Side-chain swaps in a minibinder against a peptidase C51 domain-containing protein

The target was a peptidase C51 domain-containing protein from Sphingobacteriaceae: MKRYASSGVRERIVYIAVHEIGVREATGHNDGKRVEEYLAYTGLGKGHAWCAAFASWCYGQAGLAAPRNAWSPALFPMARRYTAQQIRQGTVRQADLFAIYSSSLQRINHVGMVLKKEGNWIVTVEGNVDNRVLCKRRPLATIYAFSNWLD

The starting design was this 81-residue minibinder: QNNSSAYALRFVKRQPAVRRALEKVKRGEKLTSEERFSLLVAIAFVAEDGGEKAKELREALKKRASVEELGKILLEILEEQ

The predicted pose of the binder on its target:
Amino acid sequence: MKRYASSGVRERIVYIAVHEIGVREATGHNDGKRVEEYLAYTGLGKGHAWCAAFASWCYGQAGLAAPRNAWSPALFPMARRYTAQQIRQGTVRQADLFAIYSSSLQRINHVGMVLKKEGNWIVTVEGNVDNRVLCKRRPLATIYAFSNWLD
Amino acid sequence: QNNSSAYALRFVKRQPAVRRALEKVKRGEKLTSEERFSLLVAIAFVAEDGGEKAKELREALKKRASVEELGKILLEILEEQ
Repeated sequence: MKRYASSGVRERIVYIAVHEIGVREATGHNDGKRVEEYLAYTGLGKGHAWCAAFASWCYGQAGLAAPRNAWSPALFPMARRYTAQQIRQGTVRQADLFAIYSSSLQRINHVGMVLKKEGNWIVTVEGNVDNRVLCKRRPLATIYAFSNWLD
Repeated sequence: QNNSSAYALRFVKRQPAVRRALEKVKRGEKLTSEERFSLLVAIAFVAEDGGEKAKELREALKKRASVEELGKILLEILEEQ
């Protein structure tokens, strides 16, 4: 029973995120009406990186209070991270978040949302990639961490 | 690019859950949660990788069309092979 209810909210979050595909910046400077709505949800105005704000906004639209932060590392607290074993066992689920690490910034600097795991790949929906919300496929090996805010 | 687009459309078309969902959309039948999810993932994949053929699908997503409406558009795209 609880798993079904959890799956229901995960479907809502993914539904919300996919419907944002095609949203893009107005000028290429982290701006535009919808982009600014994502940022405003996290307490920021235009001109800030918005991948974490987008993920936060999607969760908020589904009725969740957390995560709510435009700072990408904040979406991956250690208590919410999947272990390497959990990832190998395929326990990562739709609506979970993934992180990309930047060695030059020495931190997580990008957040996206998992739509589906396909073997050694994930299908994603992401904000602030090529100045827009888009879907892509990423090799599992390129993912630094996954976080679970729903269980 | 053309190679990538053709692959994306063919791959989606071959997924049994997507085919089942699209057949039900065609008949106006209600989708199960699993069918809705499978179709939504296929829609997302085609919206990004389907190139010019997916233009109407991307516009419908922006207008927040239902999964059923998006499914009808996806059917049109796949039948243009």

Every structure and binding effect described here was computed, and none was measured.

1. In our computational screen, F37H/L61E was predicted to weaken binding. The binder's Phe37 had rested against the target's Gln94, and its Leu61 against Val18, His19 and Ile21. The mutant could not be placed reliably on the target. Both swaps made a greasy side chain polar, which probably cost hydrophobic contact. The starting design remained the best design so far.

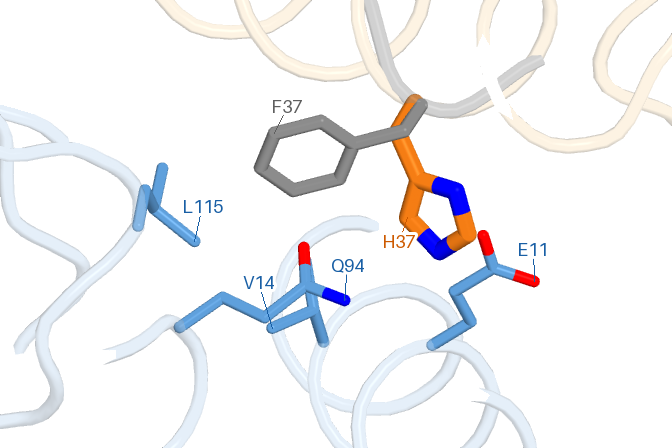
F37H laid onto the earlier design's pose near the target's Glu11, Val14, Gln94 and Leu115, with the old side chain gray, the new one orange and target residues blue. The close-ups each come from a single predicted structure, whose polar contacts are dashed; the text goes by what most predictions agree on, which may be fewer bonds.

2. The F37H/L61W/A65L change seemed to hurt predicted binding. Besides the contacts of Phe37 and Leu61, it involved the binder's Ala65, whose backbone had hydrogen-bonded to the target's His19. Again no trustworthy arrangement emerged. Tryptophan and leucine may have been too bulky, though the histidine shared with the first mutant was equally suspect. We kept none of these swaps.

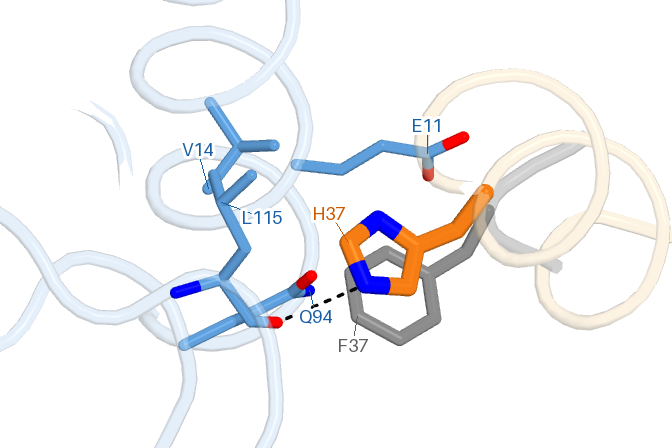
F37H with the target's Glu11, Val14, Gln94 and Leu115.

3. For F37L/R64E, the computed effect on binding was strongly favorable. Leu37 kept the contact with the target's Gln94. The binder's Arg64 had touched His19 and formed a salt bridge with Glu20, but had also sat near the target's positively charged Arg34. Glu64 instead made a backbone hydrogen bond to Tyr15, and the binder's Arg36 gained a salt bridge with Glu11. Relieved repulsion and the new charge pair may both have helped, though neither swap was tested alone. This became the best design so far.

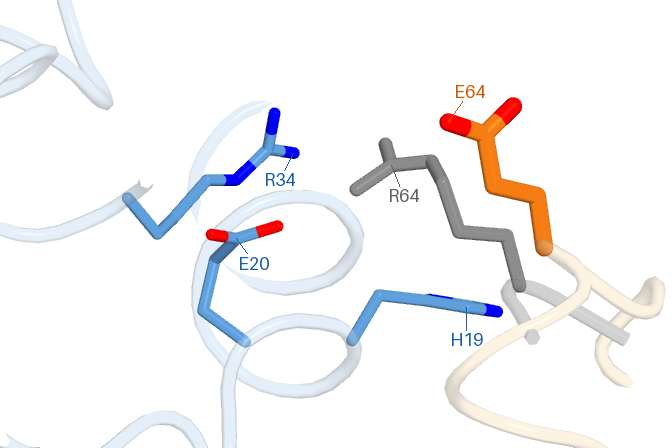
R64E with the target's His19, Glu20 and Arg34.

4. For binding to the target, L40E/L61A was predicted to be very harmful. The binder's Leu40 had covered Val14, Tyr15 and Val18 on a target helix, with Leu61 alongside on Val18 and His19. The mutant had no dependable placement. Putting a charge against that largely nonpolar surface while trimming a neighboring leucine plausibly undermined the patch, and we dropped both swaps.

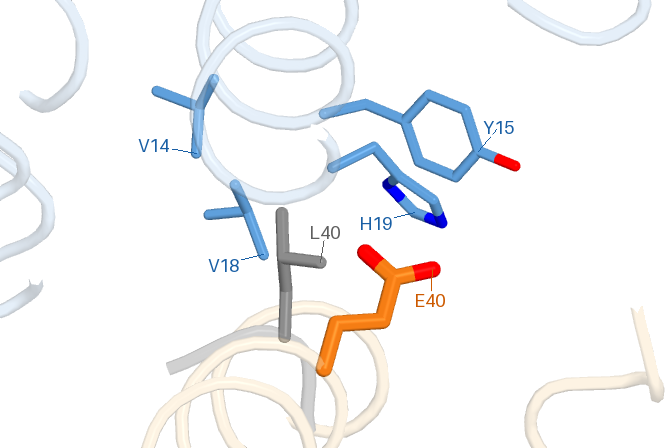
L40E with the target's Val14, Tyr15, Val18 and His19.

5. With R36Q/E48K, the binder appeared in the model to bind much less tightly. Its Arg36 had paired with the target's Glu11, and its Glu48 with Arg132 while also touching Cys135. Where the mutant would sit was uncertain, but glutamine cannot form a salt bridge, and lysine would be expected to repel Arg132. The best design so far stood.

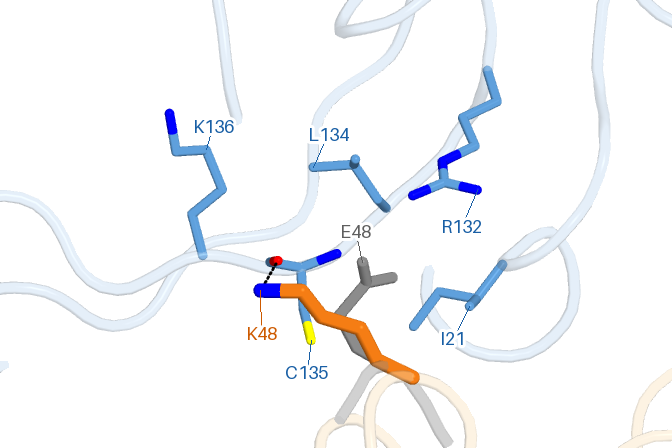
E48K with the target's Ile21, Arg132, Leu134, Cys135 and Lys136.

6. Our screen predicted that L40H/L70G would greatly weaken binding. Leu40 had lain across the target's Val14, Tyr15 and Val18, whereas Leu70 only grazed His19. No convincing complex was found. Histidine may have suited the nonpolar patch poorly, and glycine may have loosened the binder's own fifth helix. Neither swap was carried forward.

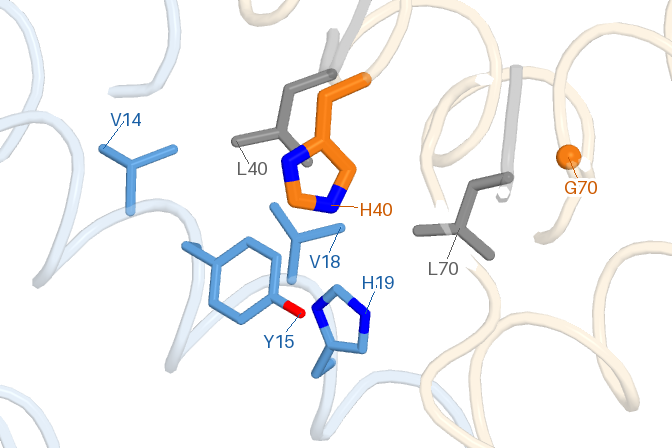
L40H and L70G with the target's Val14, Tyr15, Val18 and His19.

7. The F45Y/E64A change seemed to hurt binding in the prediction. The binder's Phe45 had leaned on the target's Arg137, while Tyr45 merely brushed Cys135. Ala64 kept the backbone hydrogen bond to Tyr15, which needs no particular side chain, and the binder's Ser66 added another. Losing the Arg137 contact or the negative charge might have mattered, but the contacts did not settle it. We set this mutant aside.

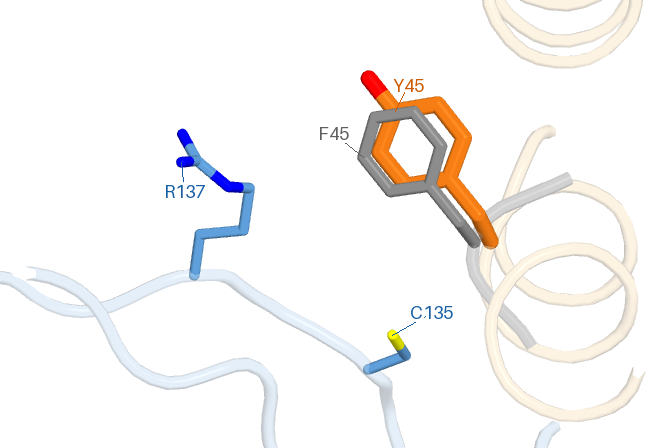
F45Y with the target's Cys135 and Arg137.

8. For L9V/F45I, the predicted effect was strongly favorable. Neither leucine nor valine at binder position 9 touched the target consistently. Ile45 gave up Arg137 for the target's Val123, a natural partner for an aliphatic side chain. The binder's Leu37 also reached Glu11 and Val14, and its Ser33 hydrogen-bonded to the backbone of Ser7. The third helix may have seated better, although an indirect contribution from Val9 could not be excluded. This became the best design so far.

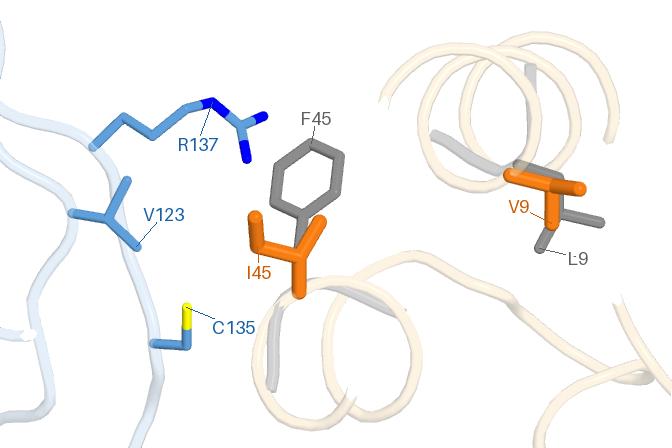
F45I and L9V with the target's Val123, Cys135 and Arg137.

9. For modelled binding to the target, R36D/A44E was very harmful. Arg36 had formed the salt bridge with the target's Glu11, and the binder's small Ala44 had nestled against Val18 and Cys135. The mutant could not be positioned with confidence. Aspartate would face a like charge, and glutamate would bring bulk and charge into a nonpolar spot, so either could have been responsible. Both were discarded.

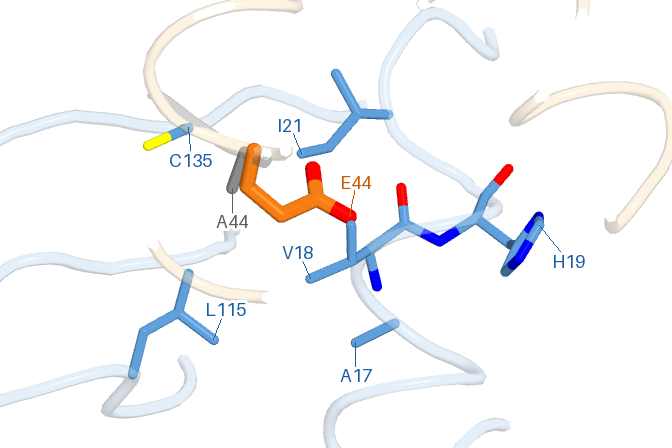
A44E laid onto the earlier design's pose near the target's Val18, Ile21, Leu115 and Cys135.

10. With F11Y/I43V/A47L, the binder was predicted to bind more tightly. Its Phe11 had only skimmed the target's Glu118, whereas Tyr11 lay against it and offered a hydrogen bond, as its added hydroxyl allows. Val43, like Ile43, hardly reached Val18. Ala47 had made no lasting contact, but the longer Leu47 met Val18 and Ile21. The binder also shifted: its Tyr7 engaged Arg137 and its Arg36 bonded to the backbone of Ala5, while Ser33 lost its bonds to Ser7 and Glu11, and Leu37 left Glu11. The gain could not be assigned to one swap, and all three entered the best design so far.

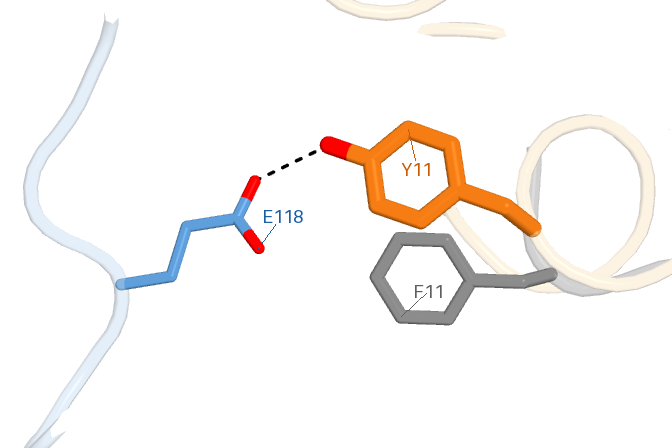
F11Y with the target's Glu118.

11. In the screen, R36Q/L40F was predicted to weaken binding sharply. Gln36 lost arginine's links to the target's Glu11 and Ala5, and only brushed Ser7. Leu40 had by now settled against Glu11 and Val14, while Phe40 lay on Val14, Tyr15 and Val18. The binder's Glu64 also lost a salt bridge with Arg3 and a backbone hydrogen bond with Tyr4. The ring's nonpolar contacts apparently did not offset these polar losses, and we kept the previous design.

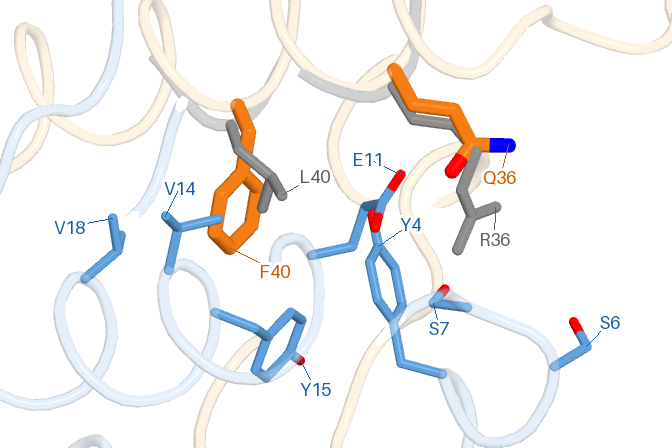
L40F and R36Q with the target's Ser7, Glu11, Val14, Tyr15 and Val18.

12. The L47M/E69M change seemed to do essentially nothing to predicted binding. Met47 held on to the target's Ile21 but let go of Val18. The binder's Glu69 had rested against Met1, while Met69 just grazed Lys2. Methionine may have been an adequate hydrophobic substitute at position 47, but the best design so far was unchanged.

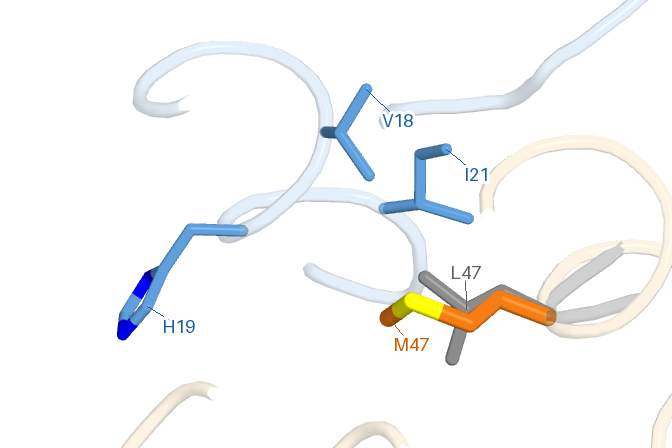
L47M with the target's Val18, His19 and Ile21.

13. For S33P/A60S, the computed effect on binding was about neutral. Pro33 sat more fully against the target's Ser7 than Ser33 had, and binder position 60 made no steady contact as either alanine or serine. These positions probably lay too far toward the margins to matter much. We took neither swap forward.

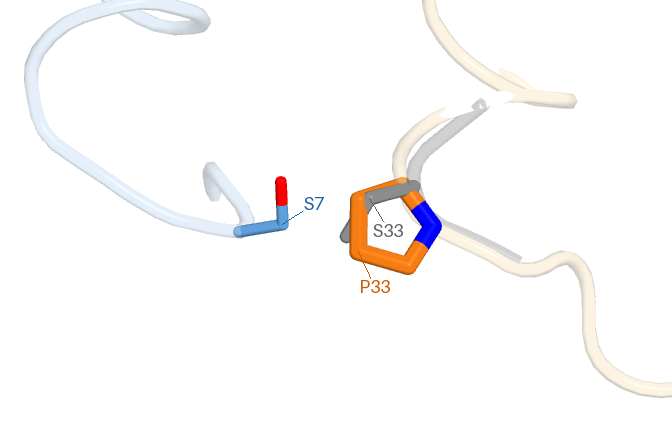
S33P with the target's Ser7.

14. For binding to the target, I45Y/E69W was predicted to be largely inconsequential. Since the shift, Ile45 had only lightly touched the target's Val123 and Cys135, and Tyr45 covered both along with Arg137. Trp69 lay against Met1, as Glu69 had. The extra contact brought no evident gain, but tyrosine at position 45 appeared tolerable here, a caution against blaming it alone for mutant 7. The best design so far stayed.

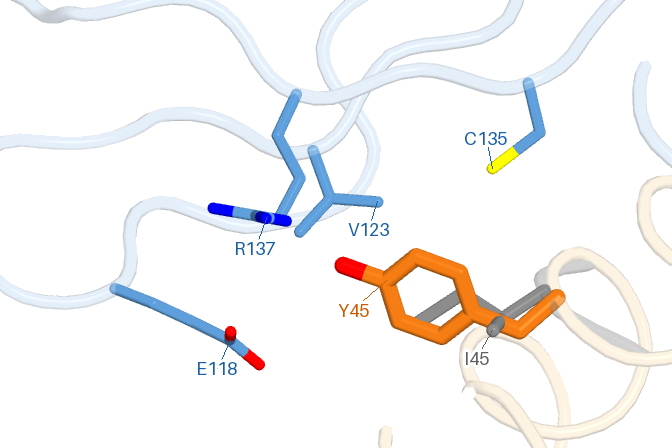
I45Y with the target's Glu118, Val123, Cys135 and Arg137.

15. With R36Q/A65Q, the binder was expected to bind less tightly. Gln36 again gave up the target's Glu11 and Ala5 for a faint touch on Ser7. Gln65 preserved alanine's backbone bond to Tyr15 and added contact with Met1. The binder's Leu40 gained Tyr15 and Val18, but its Tyr7 lost Arg137 and its Tyr11 no longer lay against Glu118. The recurring loss suggested that Arg36 helped hold the binder in register, and we rejected this mutant.

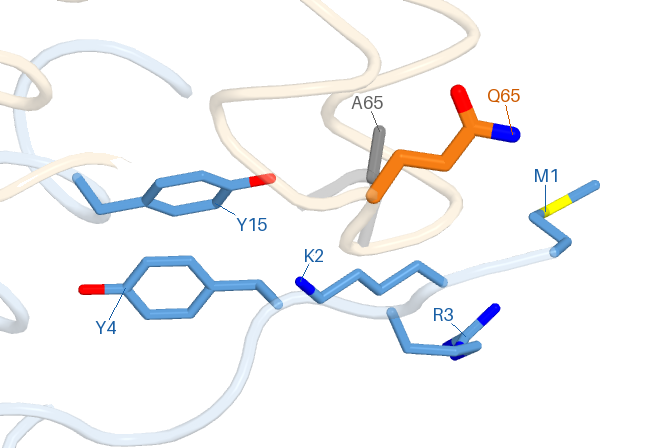
A65Q with the target's Met1, Lys2, Arg3, Tyr4 and Tyr15.

16. Our screen predicted that L40V/S66L/L70A would weaken binding substantially. The shorter Val40 touched the target's Val18 in place of Glu11 and Val14. Leu66 lost the backbone hydrogen bond that Ser66 had made with Lys2, and Ala70, like Leu70, only skimmed Tyr15. The binder's Tyr7 again lost Arg137, and its Tyr11 its snug fit against Glu118. Such scattered losses suggested that the whole binder sat differently, and none of these swaps was kept.

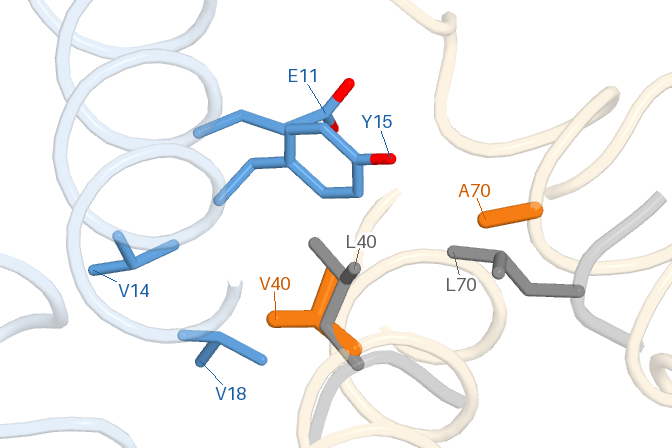
L40V and L70A with the target's Glu11, Val14, Tyr15 and Val18.

The best design overall was mutant 10, which carried L9V/F11Y/F37L/I43V/F45I/A47L/R64E. It was predicted to bind far better than the starting design, with a confidently modelled interface.

Its sequence was: QNNSSAYAVRYVKRQPAVRRALEKVKRGEKLTSEERLSLLVAVAIVLEDGGEKAKELREALKKEASVEELGKILLEILEEQ

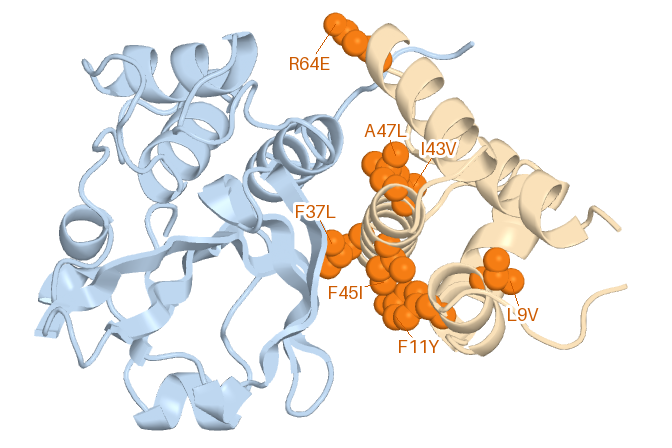
The whole final complex, with the target pale blue, the binder pale orange and the side chains that differ from the start as orange spheres.

So what did this target want? Swaps always came in groups, which left single-position lessons as inferences. The predictions favored a nonpolar face on the binder's third helix: Leu40 against the target's Glu11 and Val14, Val41 against Lys116 and Val123, a small Ala44 against Val18 and Cys135, and leucine, or perhaps methionine, at position 47 reaching Ile21. Leu37 beside Gln94 and Leu61 against Tyr15 and His19 extended that surface.

Around it, the predictions favored complementary charges, with the binder's Arg36 facing Glu11, Glu48 facing Arg132 and Glu64 facing Arg3. The binder's Tyr7, Tyr11 and Ser38 supplied hydrogen bonds to Arg137, Glu118 and Lys116, and the backbone of its residues 64 to 66 bonded to Tyr4, Tyr15 and Lys2. Binder positions 33, 45, 60 and 69 looked more forgiving in the final design.

The predictions argued against replacing Arg36 or Leu40, since every mutant that did so lost ground, even with another hydrophobic residue at position 40. They also disfavored mutants with histidine at 37, a charge at 44, a reversed charge at 48, or a charged, much smaller or much larger side chain at 61.